# Antibody Fv designs against a Clostridioides difficile TrmB family regulator

The surface covered by the starting Fv consisted mainly of a short polar loop and the helix that follows it, on a TrmB family transcriptional regulator from Clostridioides difficile. It presented an exposed tyrosine among polar and charged side chains. All structures and outcomes described here came from computational prediction rather than measurement, and may not reflect real binding.

Target sequence: MDNIINELQNIGFTKYESQIYISLLKESPLTGYEISKLSGVPQSKVYENITKLLNNNIIINVGTDPIKYIPINPNELLKNKKKEFDNSMDNLKNSLQILNKSKSVEYVLNIKGEKNILKKAIEMIKMQNKKL

Starting Fv: VH: EVQLLESGGGLVQPGGSLRLSCAASGFTSRIPTQAWVRQAPGKGLEWVSRIFIEFGTTHYADSVKGRFTISRDNSKNTLYLQMNSLRAEDTAVYYCAGASFDISPSGDVASSNQFPHWGQGTLVTVSS VL: DIQMTQSPSSLSASVGDRVTITCRASQSDDDDFAWYQQKPGKAPKLLIYKASTLQTGVPSRFSGSGSGTEFSLTISGLQPDDFATYYCQQADDTSITFGQGTKVEIK

Predicted structure:
């Protein structure tokens, strides 16, 4: 059980979000009261965590009086998390490369007027290739 | 427009009783938690009582435990504080406070113990 | 029960100043930590919740920081509207505790 919570935390869940999702997988639909009892999440924290899980489409509500909650299928959750991670990696690759190139260009420009500008530019390229 | 409106304050003698009311209106989502918070003249804020509304669970500050009772009529969306065995040190402005389920632009949600909504307060004076 | 130590109890500052108010809590729960502003004769106003998240409609010159048992409220570029009393708050599942307050006055 703690291992499952730790793995969910590794993909972005808080501890309380993990406890709620696990409880709903074991038994659903549940009210917020029932979730608090079964998950061990304090009454003071349960609704904020339910709201975050709803907003992120990890659980959905059913009914209106009382409101009850069900989890999305774990395979769907993990597929969505993989997509989010892949998208973030792609975006960071571009963003980090732009930042790195900007610093390299600034360094080269800051040595203008020196006779060995080309020599220093080659040294900077060698340093960037070591990082790649 | 969210509104909390306290009523029922007044002058009472030591040992007396008062019942405060707090009518809630304009909420777009359910209220998870309400509380009473008081402030004696020239003093800081002091929490008095809290109710987790769906659960019906109540909690009290040690200074009022056994004398005060928080309750709520969910059909009227009204919070109450029954104050018995009043003492001079209970003299204060009593505020009604409410949490919300609102989500910030960053996706954060306040805990049930953080109160974006407050009434204007009602004065309770306990004096001979 | 939660013990809260807020400091200073008062400070004097000028418009444009940066001020910092600190609060030490006996328990570590960033999710239940908040800052409120109160002006004379008015109800408190929530400024910051979860230690660092700015409440809707609060100017960005207010910021909260800290974790564990030590928290700070910083006002960058103090404005005339910011002269007020500030309270920290922490809670657990059975109780809520406010700091004793910090009065910010015009120098």
């Amino acid at each position: 059980m703690d291992n499952i919570i730790n793995e969910l935390q590794n993909i972005g869940f808080t501890k309380y979000e993990s406890q709620i999702y696990i409880s709903l997988l074991k038994e659903s639909p549940l009210t917020g009261y029932e979730i608090s009892k079964l998950s061990g999440v304090p009454q003071s924290k349960v609704y904020e965590n339910i709201t975050k899980l709803l907003n992120n489409n990890i659980i959905i509500n059913v009914g209106t009086d009382p409101i009850k909650y069900i989890p999305i299928n774990p395979n769907e959750l993990l597929k969505n998390k993989k997509k989010e991670f892949d998208n973030s990696m792609d975006n960071l690759k571009n963003s980090l490369q732009i930042l790195n190139k900007s610093k390299s260009v600034e360094y080269v420009l800051n040595i203008k007027g020196e006779k060995n500008i080309l020599k220093k530019a080659i040294e900077m390229i060698k340093m960037q290739n070591k990082k790649l | 427009e969210v509104q909390l409106l306290e009523s029922g304050g007044g002058l009472v003698q030591p040992g007396g009783s008062l019942r405060l009311s707090c009518a809630a209106s304009g909420f777009t989502s359910r209220i998870p938690t309400q509380a009473w918070v008081r402030q004696a003249p020239g003093k800081g804020l002091e929490w008095v009582s809290r109710i987790f509304i769906e659960f019906g669970t109540t909690h009290y500050a040690d200074s009022v435990k056994g004398r005060f009772t928080i309750s709520r009529d969910n059909s009227k969306n009204t919070l109450y504080l029954q104050m018995n065995s009043l003492r001079a040190e209970d003299t204060a402005v009593y505020y009604c406070a409410g949490a919300s389920f609102d989500i910030s632009p960053s996706g954060d949600v306040a805990s049930s113990n953080q109160f974006p909504h407050w009434g204007q307060g009602t004065l309770v004076t306990v004096s001979s | 029960d939660i013990q809260m130590t807020q400091s200073p109890s008062s400070l004097s500052a000028s418009v444009g100043d940066r001020v910092t108010i600190t609060c030490r809590a006996s328990q570590s729960d960033d999710d239940d930590f908040a800052w409120y502003q109160q002006k004379p004769g008015k109800a408190p106003k929530l400024l910051i919740y979860k230690a660092s998240t700015l409440q809707t409609g609060v100017p960005s010159r207010f910021s909260g920081s800290g974790s564990g048992t030590e928290f700070s409220l910083t006002i960058s570029g103090l404005q005339p509207d910011d002269f007020a009393t500030y309270y920290c708050q922490q809670a657990d599942d059975t109780s809520i505790t406010f700091g004793q307050g910090t009065k910010v006055e015009i120098k």

Binder residues carry the prefix H: (heavy chain) or L: (light chain), and target residues carry none. Numbering is sequential along each chain and follows no antibody scheme.

The loop ran from Pro42 to Lys45, and the helix displayed Tyr47, Glu48, Thr51, Lys52 and Asn55. At the start, CDR-H2 covered Gln43 and Tyr47 and reached Tyr33 on another helix, while CDR-H3 lay along the Tyr47 helix. The light chain met the loop and formed salt bridges with Lys45 and Glu48. Each design was made from the current lead, initially the starting Fv, and compared with it.

Design 1. With H:F55G installed, the Fv was predicted to be a superior binder. H:Phe55 in CDR-H2 had packed against Tyr33, Gln43, Val46 and Tyr47, whereas glycine only grazed Tyr33. The neighboring H:Glu54, however, gained hydrogen bonds to the Gly32 backbone and, through its own backbone, to Gln43. Removing the ring may have given the loop the room or flexibility to settle into polar contacts worth more than the lost packing. This design became the current lead.

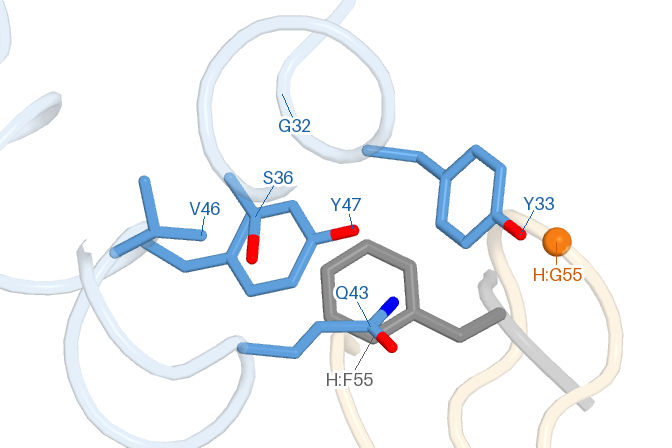
H:F55G near Gly32, Tyr33, Gln43 and Tyr47, with the old side chain in gray, the new one in orange and target residues in blue. Each close-up shows one of several predicted models, with close polar atoms joined by dashes; the text counts only contacts that most of the models share.

Design 2. The predicted verdict on H:F52L was that binding worsened. H:Phe52, also in CDR-H2, had rested on Gln43 and Ser44, and leucine kept only the Gln43 contact. A flat aromatic ring probably covered this stretch of the target loop better than a smaller, branched side chain could. The replacement was dropped.

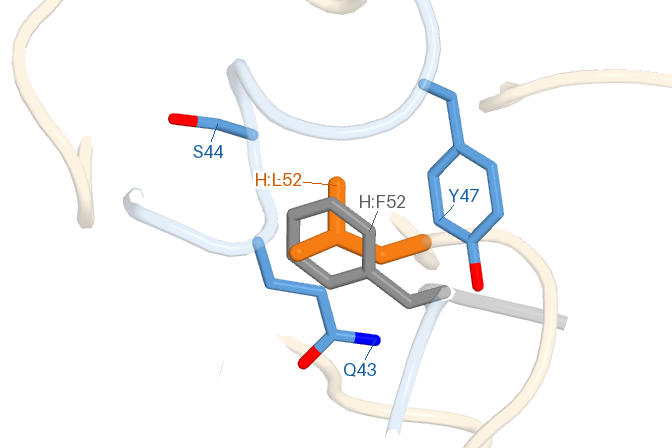
H:F52L beside Gln43, Ser44 and Tyr47.

Design 3. The variant combining H:R30L, H:I103M and L:D29N was expected to bind about as tightly as the current lead. In CDR-H1, H:Leu30 packed on Tyr47, which the arginine had only brushed. In CDR-H3, H:Met103 kept the isoleucine's contact with Asn55 but exchanged Thr51 for Lys52. In CDR-L1, the neutral L:Asn29 gave up the salt bridge to Lys45, and L:Asp31 formed one instead. The cluster of aspartates in that loop may have cushioned the loss, although the individual effects could not be separated. None of these replacements was kept.

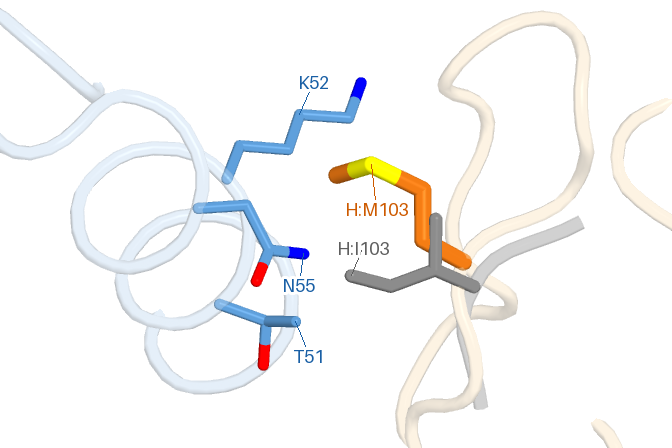
H:I103M beside Thr51, Lys52 and Asn55.

Design 4. Against the target, H:I103L, H:S111D and H:S112M together made for an essentially unchanged binder in the prediction. Within CDR-H3, H:Leu103 lost the packing on Thr51 and Asn55, and H:Asp111 lost the serine's faint contact with Ser44 and Glu48. H:Met112 packed on Tyr47, where the serine had lain against Ser44. Elsewhere, H:Pro32 came off Tyr47, the hydrogen bond from H:Thr57 to Gln43 disappeared, and L:Lys50 was no longer close to the like-charged Lys52. The methionine contact and reduced repulsion may have offset the losses. The current lead was retained.

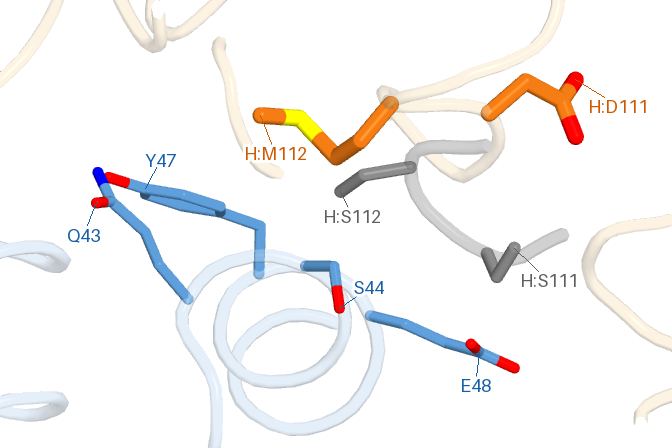
H:S112M and H:S111D near Gln43, Ser44, Tyr47 and Glu48.

Design 5. H:T57G was flagged as probably looser than the current lead in predicted binding. The CDR-H2 threonine had hydrogen-bonded to Gln43, and glycine made no lasting contact. H:Glu54 also lost its hydrogen bonds to the Tyr33 backbone, Gln43 and Tyr47, which new packing and a backbone hydrogen bond from H:Ile53 to Tyr47 apparently did not make up for. Since design 4 had lost the threonine's bond without a net penalty, the likelier cause was a rearrangement of the loop once it held another glycine. H:Thr57 stayed.

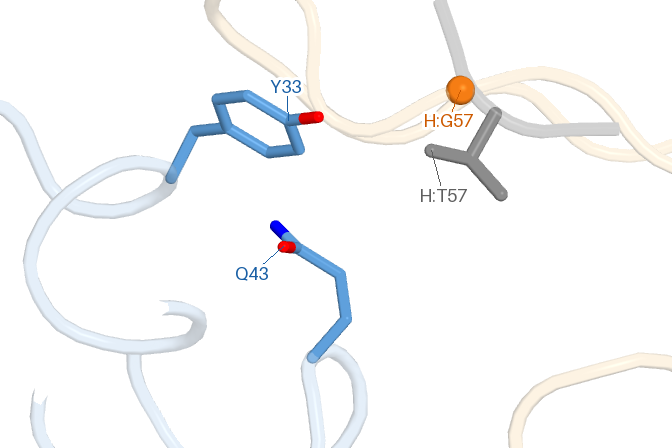
H:T57G near Tyr33 and Gln43.

Design 6. With H:I103P installed, the Fv was modelled as an equivalent binder. The isoleucine had packed on Thr51 and Asn55, and proline made only glancing contact with them. Together with designs 3 and 4, this suggested that the side chain at this CDR-H3 position contributed little. The replacement was not carried forward.

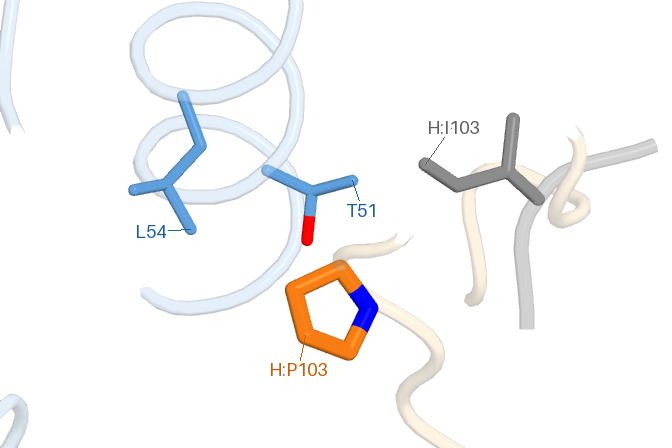
H:I103P near Thr51 and Leu54, with the old binder laid onto the new pose.

Design 7. For L:D29F, the computed verdict was that binding held steady. The aspartate's salt bridge with Lys45 was lost, and phenylalanine found no stable contact in its place. As in design 3, this particular bridge appeared dispensable, perhaps because L:Asp32 also paired with the lysine. The current lead stood.

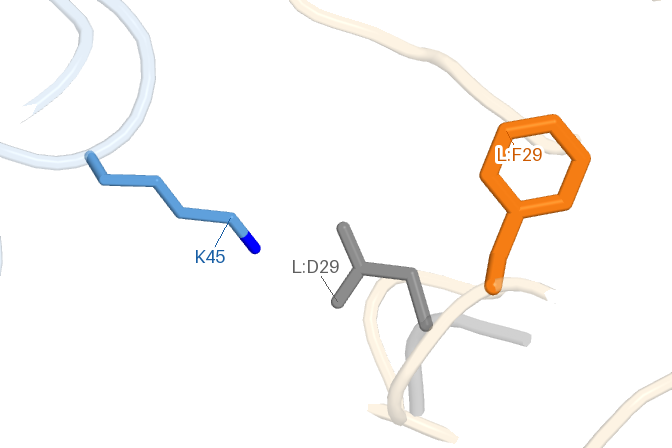
L:D29F near Lys45.

Design 8. The variant carrying H:G55Q, H:A110V and H:N113H was predicted to bind far less tightly than the current lead. The original residues had only skimmed the target, with H:Gly55 at Tyr33, H:Ala110 at Glu48 and H:Asn113 at Ser44. The variant could not be placed reliably on the target, so no new contacts could be read. Restoring a side chain at heavy position 55 may have undone the fit gained in design 1, but the CDR-H3 replacements could also have been responsible. All were discarded.

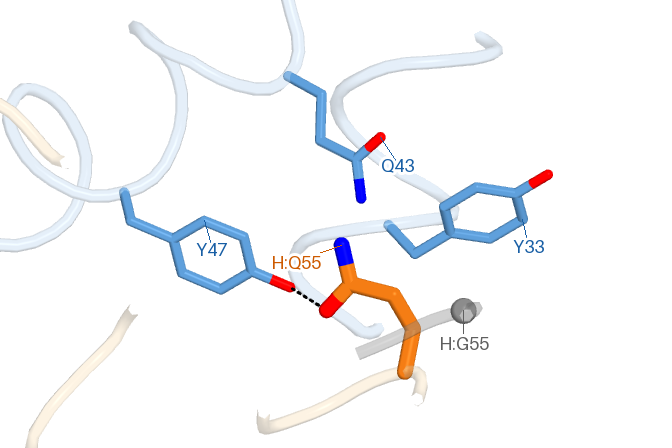
H:G55Q near Tyr33, Gln43 and Tyr47.

Design 9. Together, H:F52I, H:N113Q and L:D93A made for a much worse predicted binder. H:Phe52 had covered Gln43 and Ser44, and H:Asn113 had lightly touched Ser44. L:Asp93 in CDR-L3 had packed on Pro42 and hydrogen-bonded to Ser44. No dependable binding geometry emerged for the variant. Both chains probably lost their hold on the same target loop at once, though the blame could not be assigned to one replacement. The design was set aside.

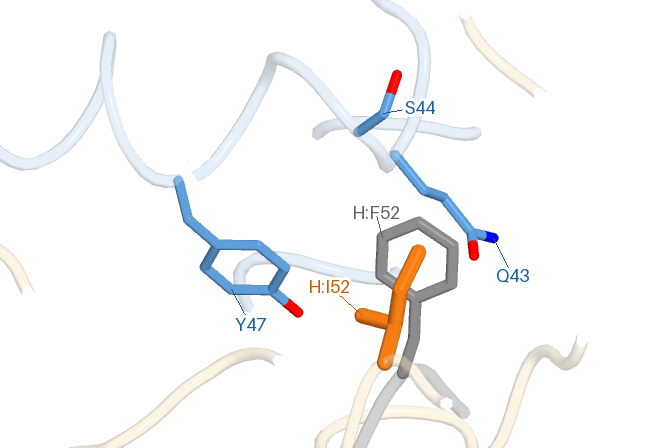
H:F52I near Gln43, Ser44 and Tyr47.

Design 10. L:D93I was flagged as likely to bind far more loosely than the current lead. The aspartate had sat against Pro42 and accepted a hydrogen bond from Ser44, whereas with isoleucine the prediction did not settle on a complex. Isoleucine cannot make that side-chain bond, and it would bring a branched hydrocarbon up against polar groups. This single replacement pointed to L:Asp93 as an anchor, and the aspartate was kept.

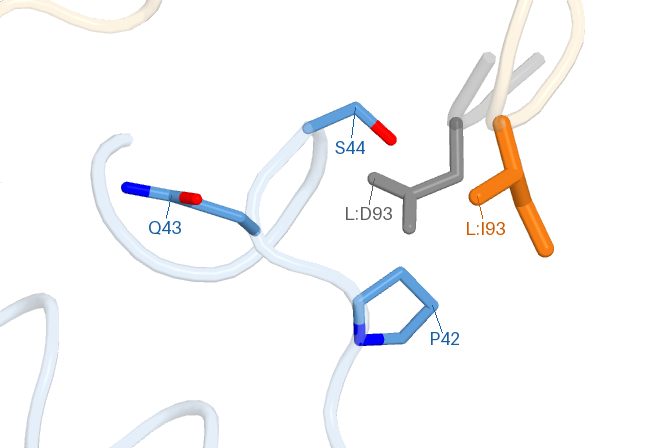
L:D93I near Pro42, Gln43 and Ser44.

Design 11. With H:R30K installed, the Fv was expected to be an equivalent binder. The arginine had brushed Tyr47, Ile67 and Tyr69, and lysine just reached Thr64 instead. Neither flexible, positive side chain engaged the target firmly, consistent with a position at the rim of the interface. The replacement was not adopted.

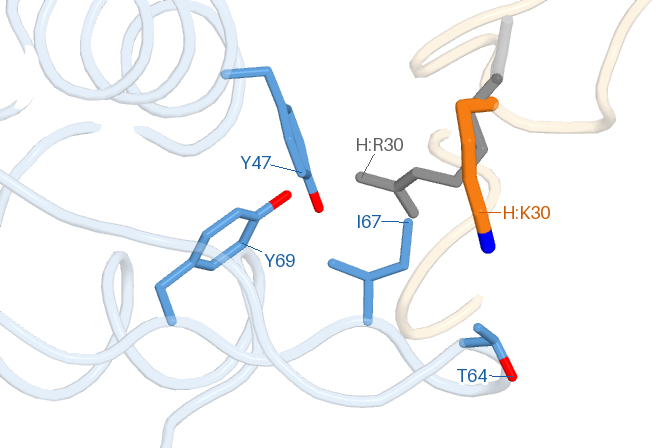
H:R30K near Tyr47, Thr64, Ile67 and Tyr69.

Design 12. The modelled verdict on H:N113D was steady binding. Aspartate grazed Ser44 just as the similarly shaped asparagine had, and the added charge found no partner on the target. L:Lys50 no longer sat near Lys52, but any relief of repulsion seemed too small to matter. The current lead was unchanged.

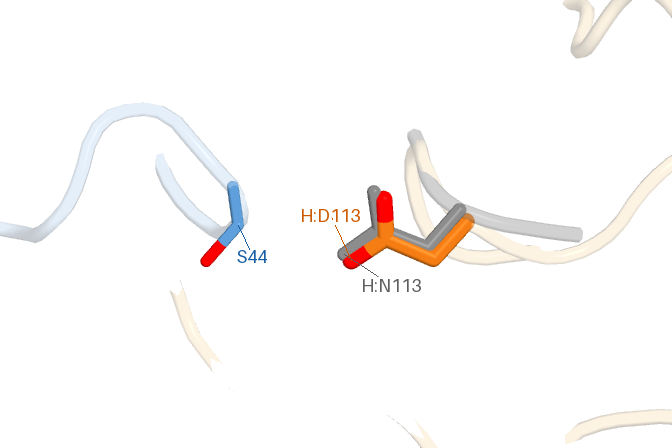
H:N113D near Ser44.

Design 13. The H:F52Q variant was computed to bind far less tightly than the current lead. Phenylalanine had packed across Gln43 and Ser44, and the glutamine variant gave no trustworthy placement on the target. Although those target residues are polar, a flexible amide apparently could not stand in for the ring. Leucine had cost less in design 2, which suggested that both nonpolar bulk and aromatic shape mattered. H:Phe52 was retained.

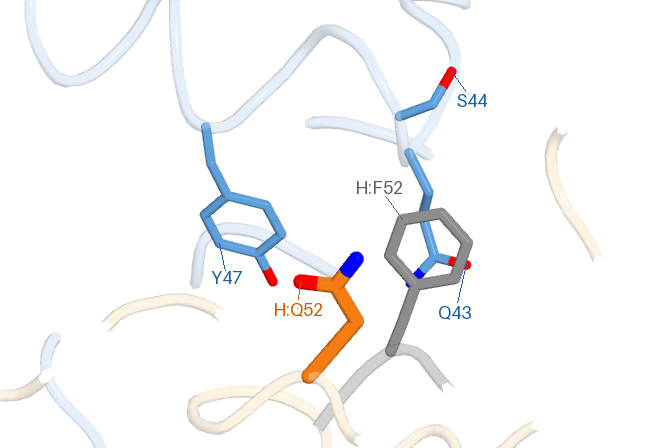
H:F52Q near Gln43, Ser44 and Tyr47.

Design 14. Against the target, H:N113Y made for an unchanged binder in the model. Tyrosine packed on Ser44, which asparagine had only skimmed, but L:Asp29 lost its salt bridge to Lys45. L:Lys50 also traded its unfavorable proximity to Lys52 for proximity to Lys45. The gain and losses may have cancelled, or, given design 12, the position may simply have been tolerant. The replacement was not kept.

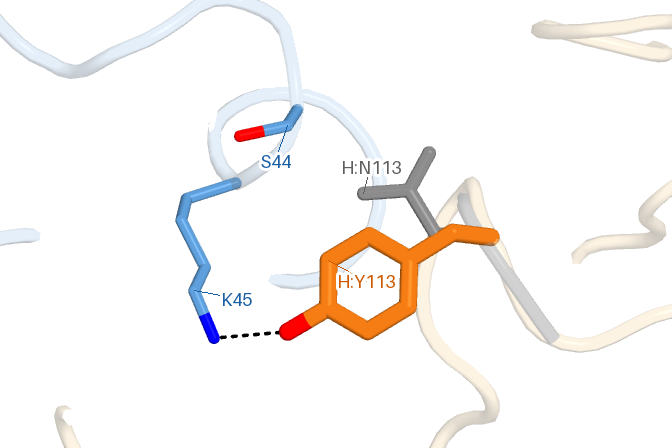
H:N113Y near Ser44 and Lys45.

Design 15. H:P32I was flagged as probably tighter than the current lead in predicted binding. Both proline and isoleucine at this CDR-H1 position packed on Tyr47. Elsewhere, H:Ile103 came away from Thr51 and Asn55, and L:Lys50 was no longer close to Lys52. These contacts did not clearly explain the gain. Isoleucine may have fitted the tyrosine ring better, or removing the proline may have relaxed the backbone. This design became the current lead.

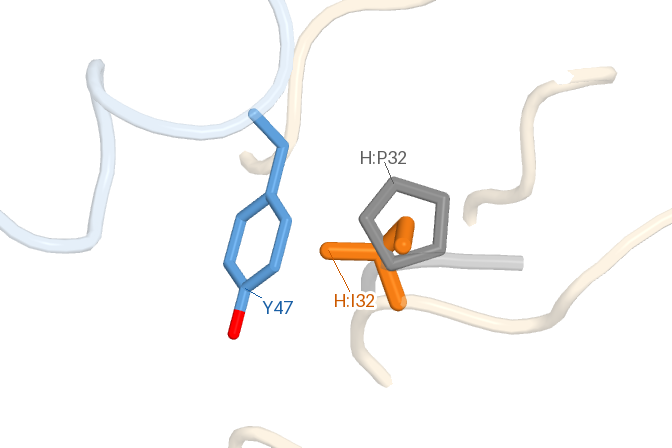
H:P32I beside Tyr47.

Design 16. With H:F101I, H:P105G and H:D108N installed, the Fv was predicted to be a superior binder. All were in CDR-H3. H:Phe101 had packed on Tyr47, and isoleucine packed on Thr51 instead. Neither H:Pro105 nor H:Asp108 had held a lasting contact in the current lead, but H:Gly105 now grazed Asn55 and H:Asn108 hydrogen-bonded to it through its backbone. In addition, H:Ile103 packed on Asn61, H:Val109 packed on Lys52, and the H:Ala110 backbone bonded to Thr51. The loop appeared to have reseated along the helix, perhaps helped by glycine's flexibility, although no replacement could be credited alone. All were carried forward.

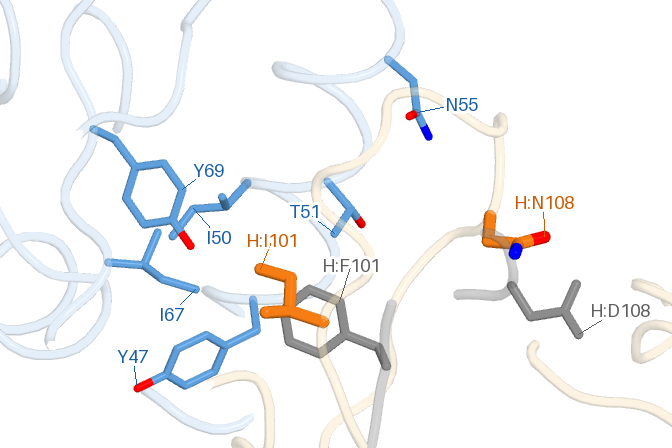
H:F101I and H:D108N near Tyr47, Thr51, Asn55 and Ile67.

Design 16 was the best overall, combining H:P32I, H:F55G, H:F101I, H:P105G and H:D108N. It was predicted to bind far better than the starting Fv, and its interface was modelled with confidence.

Final Fv: VH: EVQLLESGGGLVQPGGSLRLSCAASGFTSRIITQAWVRQAPGKGLEWVSRIFIEGGTTHYADSVKGRFTISRDNSKNTLYLQMNSLRAEDTAVYYCAGASIDISGSGNVASSNQFPHWGQGTLVTVSS VL: DIQMTQSPSSLSASVGDRVTITCRASQSDDDDFAWYQQKPGKAPKLLIYKASTLQTGVPSRFSGSGSGTEFSLTISGLQPDDFATYYCQQADDTSITFGQGTKVEIK

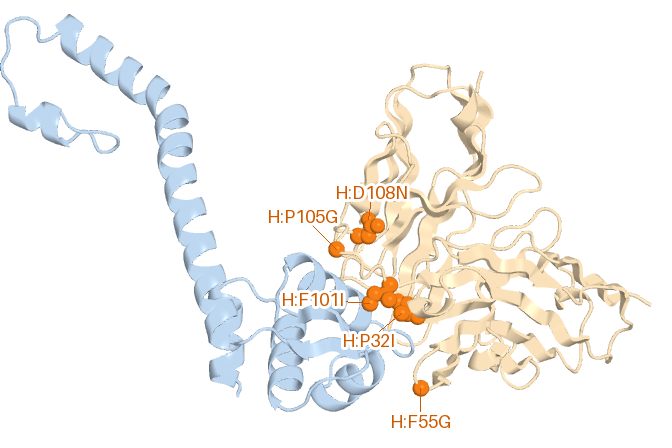
The whole final complex, with the target in pale blue, the binder in pale orange and side chains that differ from the start as orange spheres.

The predictions favored, above all, a secure hold on the target loop from Pro42 to Ser44. This came from an aromatic ring at H:Phe52, lying over Gln43 and Ser44, and a small hydrogen-bond acceptor at L:Asp93, facing Ser44. Tyr47 suited nonpolar packing from H:Ile32 and H:Phe52. H:Glu54, itself never replaced, hydrogen-bonded to Tyr47, Gln43 and the backbone of Gly32 and Tyr33. Its position seemed best supported by glycine at heavy position 55 and threonine at 57.

Along the helix, the predictions favored a CDR-H3 that offered backbone hydrogen bonds to Thr51 and Asn55, with aliphatic packing from H:Ile101 and H:Val109. Complementary charges completed the final interface, with L:Asp30 and L:Asp32 at Lys45 and L:Lys50 at Glu48. The replacements tried alone at heavy positions 30, 103 and 113 and light position 29 made little difference. The changes to avoid, by these predictions, were loss of the ring at heavy 52, a hydrophobic residue at light 93, glycine at heavy 57 and, more tentatively, bulk at heavy 55.